User: The target is a DUF4145 domain-containing protein from Archaea: MISEREKVQIFLMEIQDIDDQINKQEHMRALRGMRALIEGLCKEICRINGFKIPENPKIPNLSGTLISNKIIDGHMKSWFDAFYSIANEAAHNVDSGNIIDPRPEMRNGVFNTTIEIGNLLILQLITKI

The starting antibody Fv, numbered sequentially along each chain, is: VH: EVQLLESGGGLVQPGGSLRLSCAASGFTFGYYTMSWVRQAPGKGLEWVSAILRFDEDIYYADSVKGRFTISRDNSKNTLYLQMNSLRDEDTAVYYCAKGEDYFEDEEFADWGQGTLVTVSS VL: DIQMTQSPSSLSASVGDRVTITCQASQDIGGYLNWYQQRPGKAPKLLIFEAFMLQTGVPSRFSGSGSGTDFTFTISSLQPEDIATYYCQQDWDARQTFGQGTKLEIK

In silico complex, binder last:
């Protein structure tokens, strides 16, 4: 069985991998990694607090569980929904050769904010251990 | 490198039992979702069962629920599928597959070679 | 369960042709769709994840697109080594499902 402390170390490694991907301009991989990180953190917060994990454990359902249990507020849920929309926008391209990021500045702002949210969620796990 | 090797397949009569094993190496075994996927001769792929990372949740296809049990032993880096009350339709090659991400993604980037289970009178 | 329907079931094409395979989900799965190649007698191989992301080491002639319920897989210039059966798979639901497969042959 993997300890909660070991899980936290893995989450920290994932943040570093995402930061490395951003620095290498691998933005689509970074978006995928961020979605996976947030979903994993939300699931673990549900698990350590004994909340029921949704059958479809994707960000909209997980954040719904967290807001219902007062772990996050409406501002953070709005951020999760905005991030999820941006990550799914990357999957909506019709032709991979024509993938265009129309707003690099907005993407960078989303990356930085998502990393900070990841760090805040990790801190919540650490304080519960 | 990730390596997955299935074993334990063979010929069994209907109503019988069989335990499949998947020996894993090249990664931290308990940190990843592991799955069984099967393929009947001449047919397509069918997902069978998964055990999520950290052994947090277990899922089964309806066709095997109540008859099959997925488990793993992290000290032996081995995934298991206990198959009971076997039926003719369970005849297939059984693949072991590893999830790609530390936490969430269930795309199957690494597969074993498969082990054949034949259920026949 | 989410049903995944591929079209066509089989396909013959010449080397150099553009090949298109479609996959339809019975409900909205966002971009949670993966594509696999299975050569005769071999285990499946992941080609594309999250509808359009190319797996490491996969040639650029392979591509994917779509979201929601309708997805497309394309080989821009068919090569002889692309003889295989191709599968889509959803991982939106923890209880994953595969399409029935598309068998691709060279004329």
């Amino acid at each position: 069985m993997i300890s909660e402390r070991e899980k936290v170390q893995i989450f920290l490694m994932e943040i570093q991998d995402i930061d490395d991907q951003i620095n290498k301009q691998e933005h689509m991989r970074a978006l995928r990694g961020m979605r996976a990180l947030i979903e994993g953190l939300c699931k673990e917060i549900c698990r350590i607090n004994g909340f029921k994990i949704p059958e479809n454990p994707k960000i909209p359902n997980l954040s719904g569980t967290l807001i219902s249990n007062k772990i996050i507020d409406g501002h953070m849920k709005s951020w999760f929904d905005a991030f999820y929309s941006i990550a799914n926008e990357a999957a909506h391209n019709v032709d991979s050769g024509n993938i265009i990021d129309p707003r690099p500045e907005m993407r960078n702002g989303v990356f930085n904010t998502t990393i900070e949210i990841g760090n805040l969620l990790i801190l919540q796990l650490i304080t519960k251990i | 490198e990730v390596q997955l090797l299935e074993s334990g397949g063979g010929l069994v009569q209907p109503g019988g039992s069989l335990r499949l094993s998947c020996a894993a190496s090249g990664f931290t075994f308990g940190y990843y979702t592991m799955s069984w996927v099967r393929q009947a001769p001449g047919k397509g792929l069918e997902w069978v069962s998964a055990i999520l990372r950290f052994d947090e949740d277990i899922y089964y296809a309806d066709s095997v629920k109540g008859r099959f049990t997925i488990s793993r032993d992290n000290s032996k880096n081995t995934l298991y599928l206990q198959m009971n009350s076997l039926r003719d339709e369970d005849t297939a090659v059984y693949y072991c597959a590893k999830g790609e991400d530390y936490f969430e993604d269930e795309e199957f980037a690494d597969w074993g070679q498969g082990t054949l289970v034949t259920v026949s009178s | 369960d989410i049903q995944m329907t591929q079209s066509p079931s089989s396909l013959s094409a010449s080397v150099g042709d553009r090949v298109t395979i479609t996959c339809q989900a019975s409900q909205d799965i966002g971009g949670y769709l993966n594509w696999y190649q299975q050569r005769p007698g071999k285990a499946p191989k992941l080609l594309i994840f999250e509808a359009f992301m190319l797996q490491t080491g996969v040639p650029s002639r392979f591509s994917g697109s779509g979201s929601g319920t309708d997805f497309t897989f394309t080989i821009s210039s068919l090569q002889p080594e692309d003889i295989a059966t191709y599968y889509c798979q959803q991982d939106w639901d923890a209880r994953q499902t595969f399409g029935q497969g598309t068998k691709l042959e060279i004329k």

All structures and binding outcomes here are computed rather than measured.

What does light-chain Gly30Glu do?

Model: Predicted affinity increases. Gly30, in CDR-L1, has no steady target contact, whereas glutamate packs against target Tyr84 and hydrogen-bonds to it. That added polar contact probably outweighs what is lost nearby, including light-chain Tyr32's hydrogen bond to target Glu39. This variant becomes the working design.

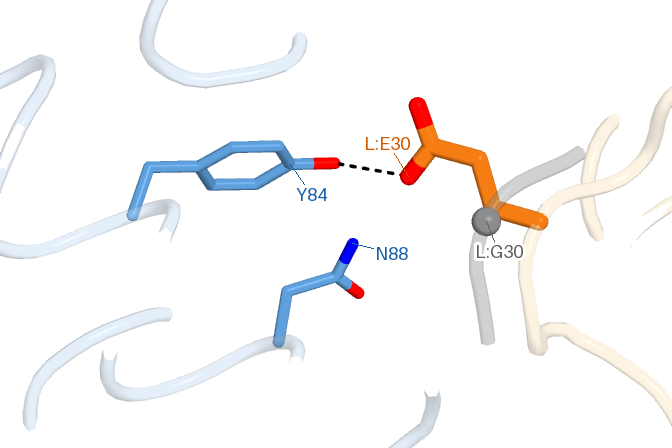
Light-chain Gly30Glu beside target Tyr84 and Asn88, with the old side chain gray, the new one orange and target residues blue. Each close-up shows one of several predicted models, with close polar atoms joined by dashes; the text goes by what most predictions agree on, which may be fewer bonds.

User: What about heavy-chain Phe54Gly?

Model: It is computed to be unfavorable. The CDR-H2 phenylalanine lies against target Ile2, Lys7 and Ile10, while glycine only grazes Met1 and Ile2, probably leaving a greasy patch uncovered. Heavy-chain Arg53 also loses its salt bridge to target Glu14. Phe54 stays.

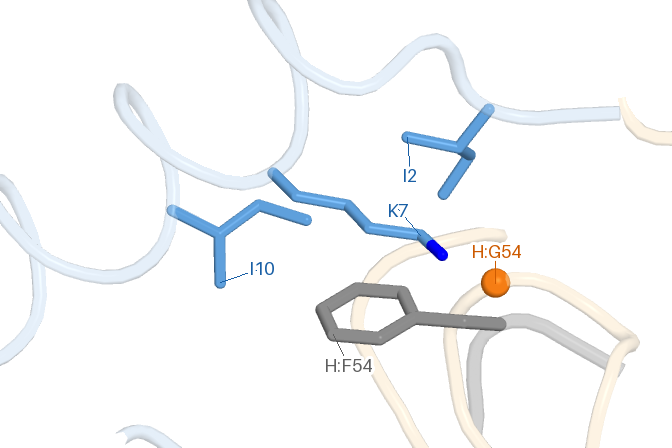
Heavy-chain Phe54Gly with target Ile2, Lys7 and Ile10.

User: And heavy-chain Glu106Tyr with light-chain Asp91Val?

Model: The pair is expected to enhance affinity. Neither CDR3 position touches the target steadily, before or after, so any effect appears indirect. Elsewhere, heavy-chain Glu104 gains a salt bridge to target Arg32, heavy-chain Tyr102 meets target Ile10, and light-chain Tyr32 regains target Arg35. Both replacements enter the working design, their shares unknown.

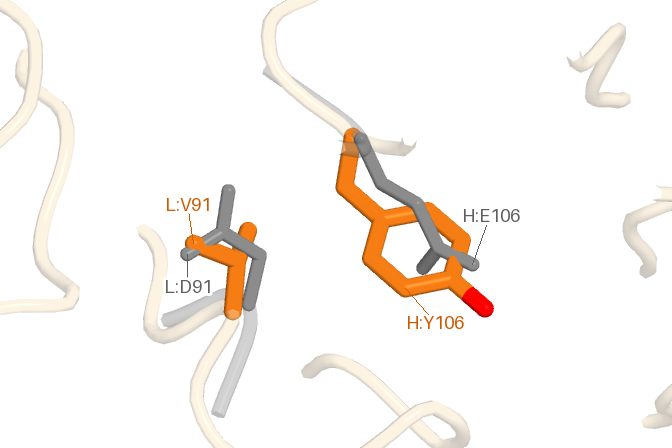
Heavy-chain Glu106Tyr and light-chain Asp91Val, with no target residue near enough to draw.

User: How do heavy-chain Tyr102Arg and Phe103Tyr fare together?

Model: Predicted affinity is essentially unchanged. In CDR-H3, Arg102 forms a salt bridge with target Asp17, replacing tyrosine's hydrogen bond there and its packing on Ile10 and Glu14. Tyr103 keeps target Gly33 and Ala36 but loses Glu14. Charge pairing may offset the lost packing. Neither is kept.

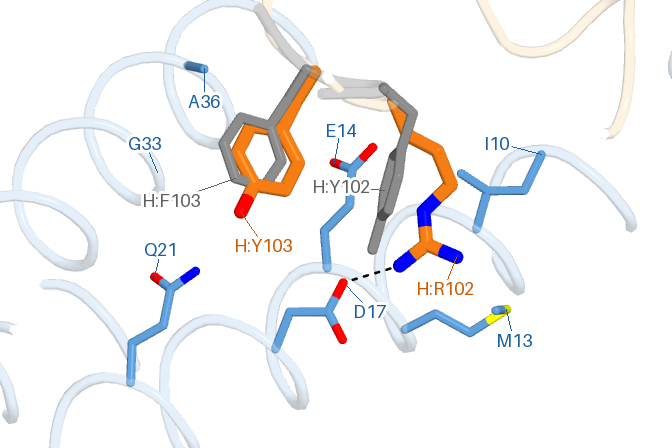
Heavy-chain Tyr102Arg and Phe103Tyr near target Glu14, Asp17, Gly33 and Ala36.

User: What follows from heavy-chain Asp57Ser with light-chain Asp93Glu?

Model: This variant ranks lower and is dropped. Serine gives up the CDR-H2 aspartate's salt bridge to target Arg47, and neighboring Glu56 trades target Lys7 for Lys43. Light-chain position 93 has no steady contact either way, but cannot be excluded as a cause.

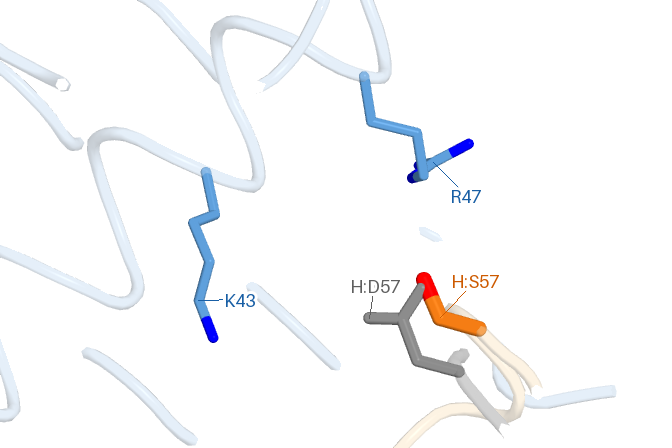
Heavy-chain Asp57Ser with target Lys43 and Arg47.

User: Consider heavy-chain Tyr31Phe, Asp57Trp and Phe103Leu, plus light-chain Phe49Ala.

Model: The set ranks about level and is not adopted. Phe31 still covers target Ile2 and Ile10, without the hydroxyl that bonded to Glu6. Trp57 exchanges the salt bridge for packing on target Lys43, Arg47 and Ile53. Leu103 keeps target Glu14 and Ala36, while Ala49 hardly reaches target Arg32. Gains and losses may cancel.

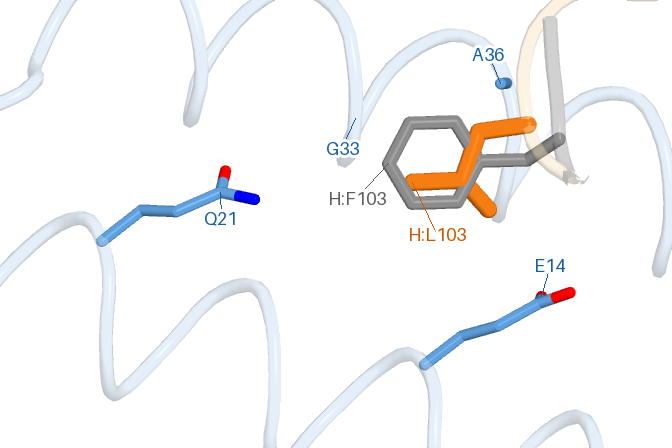
Heavy-chain Phe103Leu near target Glu14, Gly33 and Ala36.

User: What does heavy-chain Phe103Tyr do alone?

Model: It is computed to be neutral. Phenylalanine packs on target Glu14, Gly33 and Ala36, whereas tyrosine merely brushes Ala36, so that packing seems not to be decisive here. The working design stands.

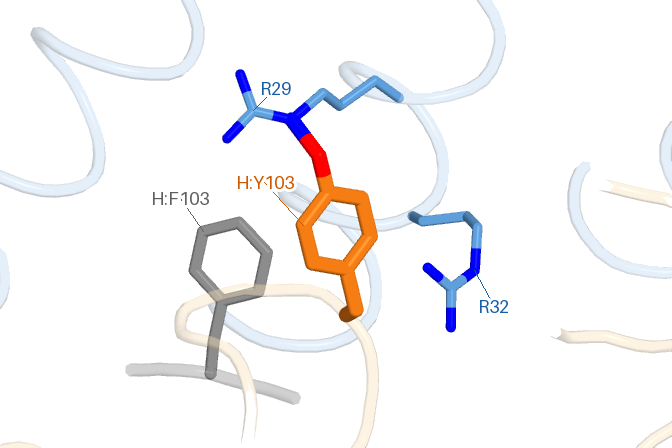
Heavy-chain Phe103Tyr near target Arg29 and Arg32, with the old binder overlaid on the new pose.

User: And light-chain Glu30Tyr with Tyr32Arg?

Model: Together they are predicted to destabilize the complex. Glu30 hydrogen-bonds to target Tyr84 and Asn88 in the working design, but Tyr30 only skims Asn88 and His92. The new arginine loses Tyr32's bond to target Tyr84 and brings positive charge near target Arg35 and Lys58. Either could hurt, and both are discarded.

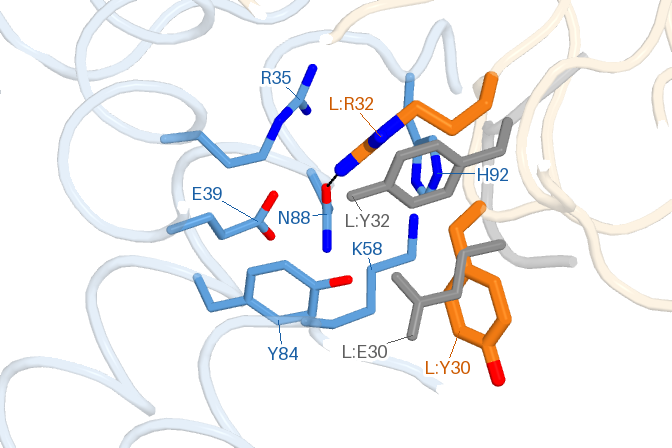
Light-chain Glu30Tyr and Tyr32Arg among target Arg35, Lys58, Tyr84, Asn88 and His92.

User: What about heavy-chain Asp101Ala, Phe103Tyr and Glu104Tyr with light-chain Ala94Tyr?

Model: Predicted affinity increases. Tyr103 now lies against target Phe11, Ala36 and Gly40, leaving Glu14 and Gly33. Tyr104 loses the salt bridge to target Arg32 but still packs on it, and hydrogen-bonds to the Gly33 backbone. Heavy-chain 101 and light-chain 94 remain without steady contact. The rings may suit a helix face where small residues leave room, though Phe103Tyr alone was neutral and no single replacement can be credited. All join the working design.

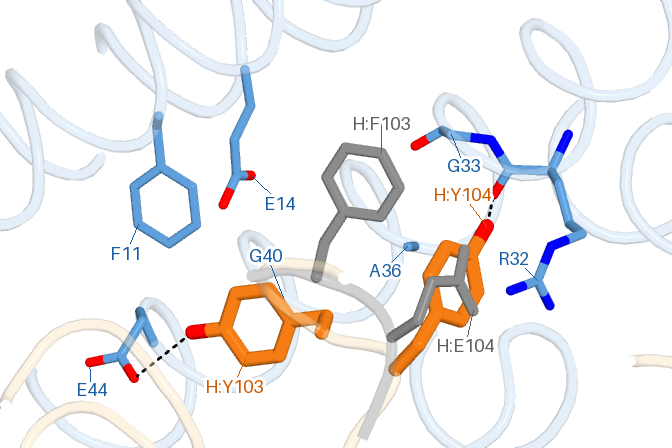
Heavy-chain Phe103Tyr and Glu104Tyr with target Phe11, Arg32, Gly33, Ala36 and Gly40.

User: How about heavy-chain Gly30Ser, Tyr103Pro and Tyr104Phe with light-chain Tyr32Met?

Model: These are expected to reduce affinity. Pro103 retains only target Ala36, and Phe104 lacks the hydroxyl that reached the target's Gly33 backbone. Met32 holds target Lys58 but loses Arg35 and Tyr84, while Ser30 gives up a faint touch on target Ile2. The losses cannot be separated, and nothing carries forward.

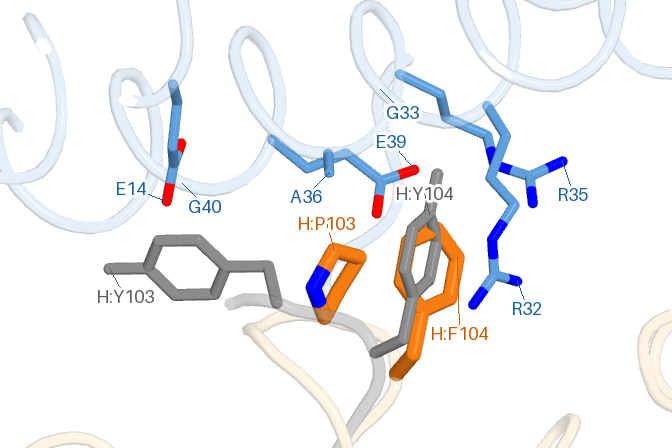
Heavy-chain Tyr103Pro and Tyr104Phe near target Arg32, Gly33, Ala36 and Gly40.

User: And heavy-chain Gly30Phe, Tyr31His, Leu52Ile and Tyr103Trp?

Model: This variant ranks far lower and is set aside. Phe30 gains packing on target Met1 and Ile2, and Trp103 spreads over target Ile10, Phe11, Glu14 and Ala36. However, His31 keeps target Ile10 while losing Ile2 and Glu6, Ile52 loses a slight touch on target Lys43, and heavy-chain Arg53's salt bridge to target Glu14 disappears. The added bulk may displace useful contacts.

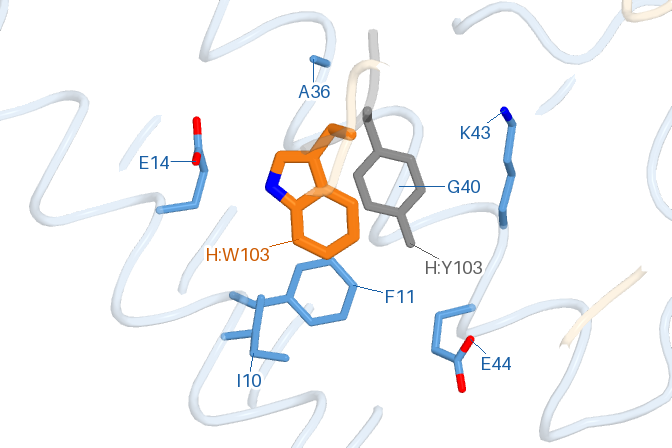
Heavy-chain Tyr103Trp with target Ile10, Phe11, Glu14 and Ala36.

User: What does light-chain Asp93Ser do?

Model: It is computed to be unfavorable, so Asp93 stays. Neither side chain contacts the target steadily, and neighboring Tyr94 even gains contacts with target Lys43 and Pro57. The contacts do not explain this result.

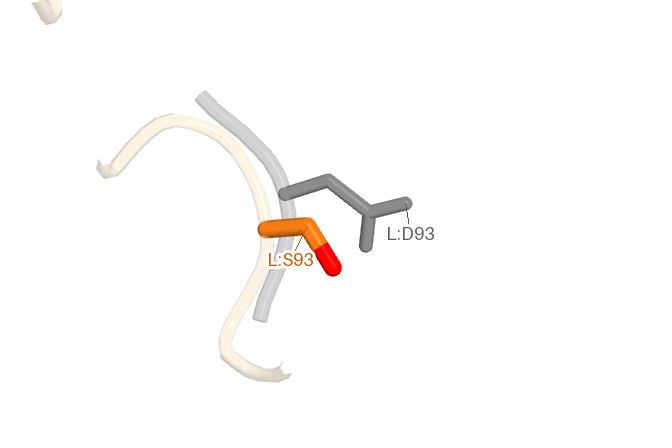
Light-chain Asp93Ser, with no target residue within drawing range.

User: And heavy-chain Thr33Ser with light-chain Met53Leu?

Model: Predicted affinity holds about steady. Heavy-chain position 33 makes no steady contact in either form. In CDR-L2, leucine preserves methionine's packing on target Met28 and Arg29 and adds Arg32, though heavy-chain Tyr104 and Glu107 and light-chain Phe49 lose that arginine. The working design is unchanged.

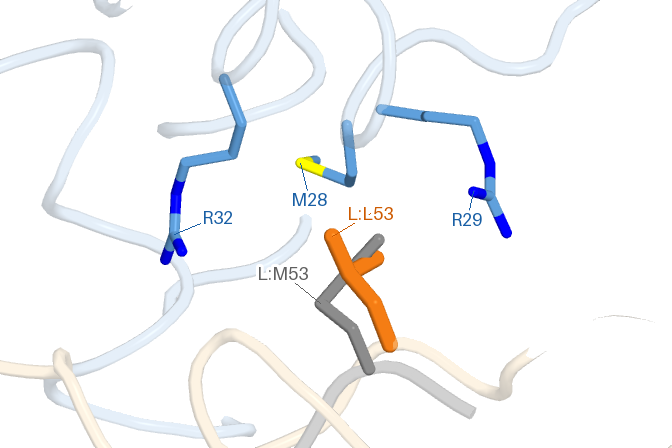
Light-chain Met53Leu against target Met28, Arg29 and Arg32.

User: What happens with light-chain Glu30Tyr alone?

Model: Predicted affinity decreases sharply. Tyrosine packs on target His92 but abandons the hydrogen bonds to Tyr84 and Asn88, and light-chain Tyr32 loses its own bond to target Tyr84. This polar site appears to suit a carboxylate much better than a ring. Glu30 stays.

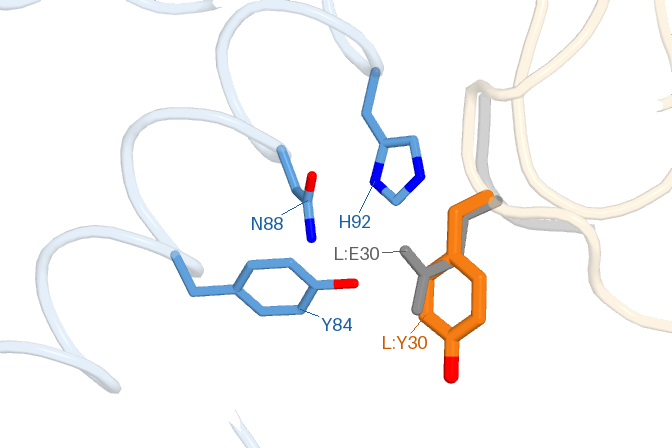
Light-chain Glu30Tyr with target Tyr84, Asn88 and His92.

User: Consider heavy-chain Glu56Gly, Ile58Thr and Tyr102Arg with light-chain Gly31Thr.

Model: The combination is predicted to destabilize the complex. Gly56 forfeits salt bridges to target Lys7 and Arg47, and heavy-chain Asp57 loses that arginine too. Thr31 lacks glycine's backbone hydrogen bond to target His92, and position 58 still has no steady contact. Arg102 pairs with target Asp17, apparently without making up for the losses. None is retained.

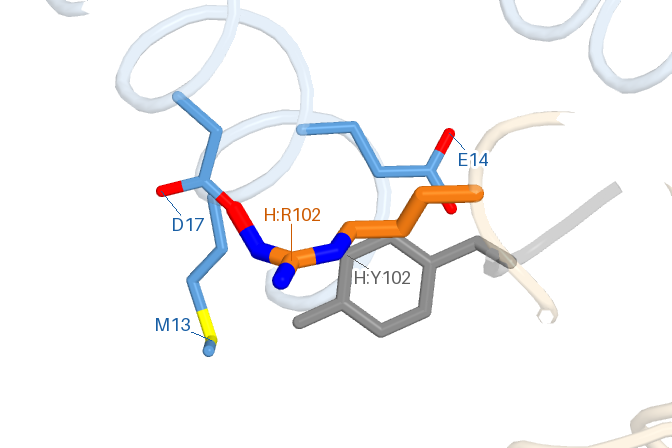
Heavy-chain Tyr102Arg near target Met13, Glu14 and Asp17.

User: What about light-chain Glu50Gln?

Model: It is expected to reduce affinity. The CDR-L2 glutamate forms salt bridges with target Arg32 and Arg35. Glutamine, similar in size but uncharged, still packs on the first and hydrogen-bonds to the second, which suggests the charge itself matters. Glu50 remains.

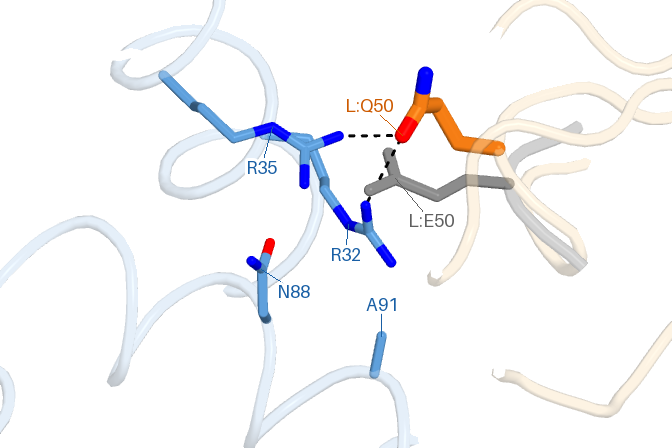
Light-chain Glu50Gln with target Arg32, Arg35 and Ala91.

User: And light-chain Tyr32Ala?

Model: This is computed to be strongly unfavorable. Tyrosine packs against target Arg35 and Lys58 and hydrogen-bonds to Tyr84, while alanine is too short to hold any of them. Its ring and hydroxyl likely both contribute, consistent with the lower-ranked arginine and methionine variants. Tyr32 is kept.

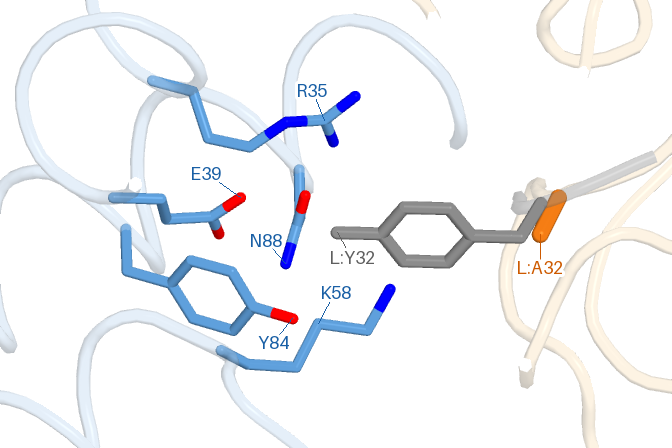
Light-chain Tyr32Ala amid target Arg35, Lys58 and Tyr84.

User: Which design is best overall, and what does this target want?

Model: The working design ranks far above the start, with moderate confidence in its predicted interface. It carries heavy-chain Asp101Ala, Phe103Tyr, Glu104Tyr and Glu106Tyr, and light-chain Gly30Glu, Asp91Val and Ala94Tyr.

Its sequence is: VH: EVQLLESGGGLVQPGGSLRLSCAASGFTFGYYTMSWVRQAPGKGLEWVSAILRFDEDIYYADSVKGRFTISRDNSKNTLYLQMNSLRDEDTAVYYCAKGEAYYYDYEFADWGQGTLVTVSS VL: DIQMTQSPSSLSASVGDRVTITCQASQDIEGYLNWYQQRPGKAPKLLIFEAFMLQTGVPSRFSGSGSGTDFTFTISSLQPEDIATYYCQQVWDYRQTFGQGTKLEIK

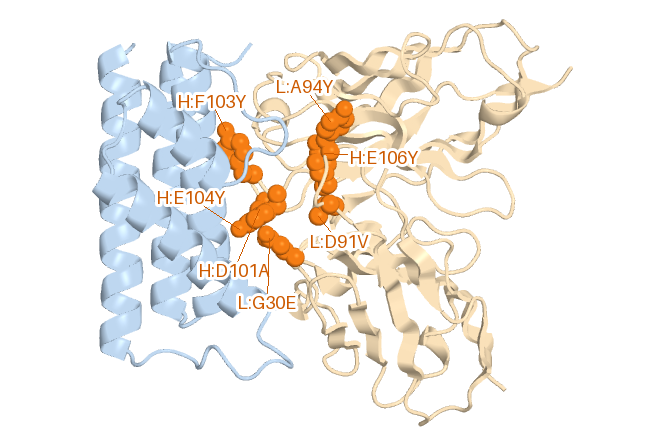
The final complex, with the target pale blue, the binder pale orange and side chains that differ from the start as orange spheres.

The predictions most clearly favor light-chain Glu30 bonding to target Tyr84 and Asn88, light-chain Tyr32 against target Arg35 and Lys58, light-chain Glu50 pairing with target Arg32 and Arg35, and heavy-chain Phe54 covering target Ile2 and Ile10. Light-chain Asp93 is also preferred over serine, for unclear reasons.

Evidence from combined replacements more tentatively favors heavy-chain tyrosines at 103 and 104 along the target's Arg32 to Gly40 stretch, and acidic heavy-chain residues at 56 and 57 near target Lys7 and Arg47, although tryptophan may serve at 57. The predictions argue against tyrosine at light-chain 30, neutralizing light-chain 50, and stripping the ring from light-chain 32 or heavy-chain 54.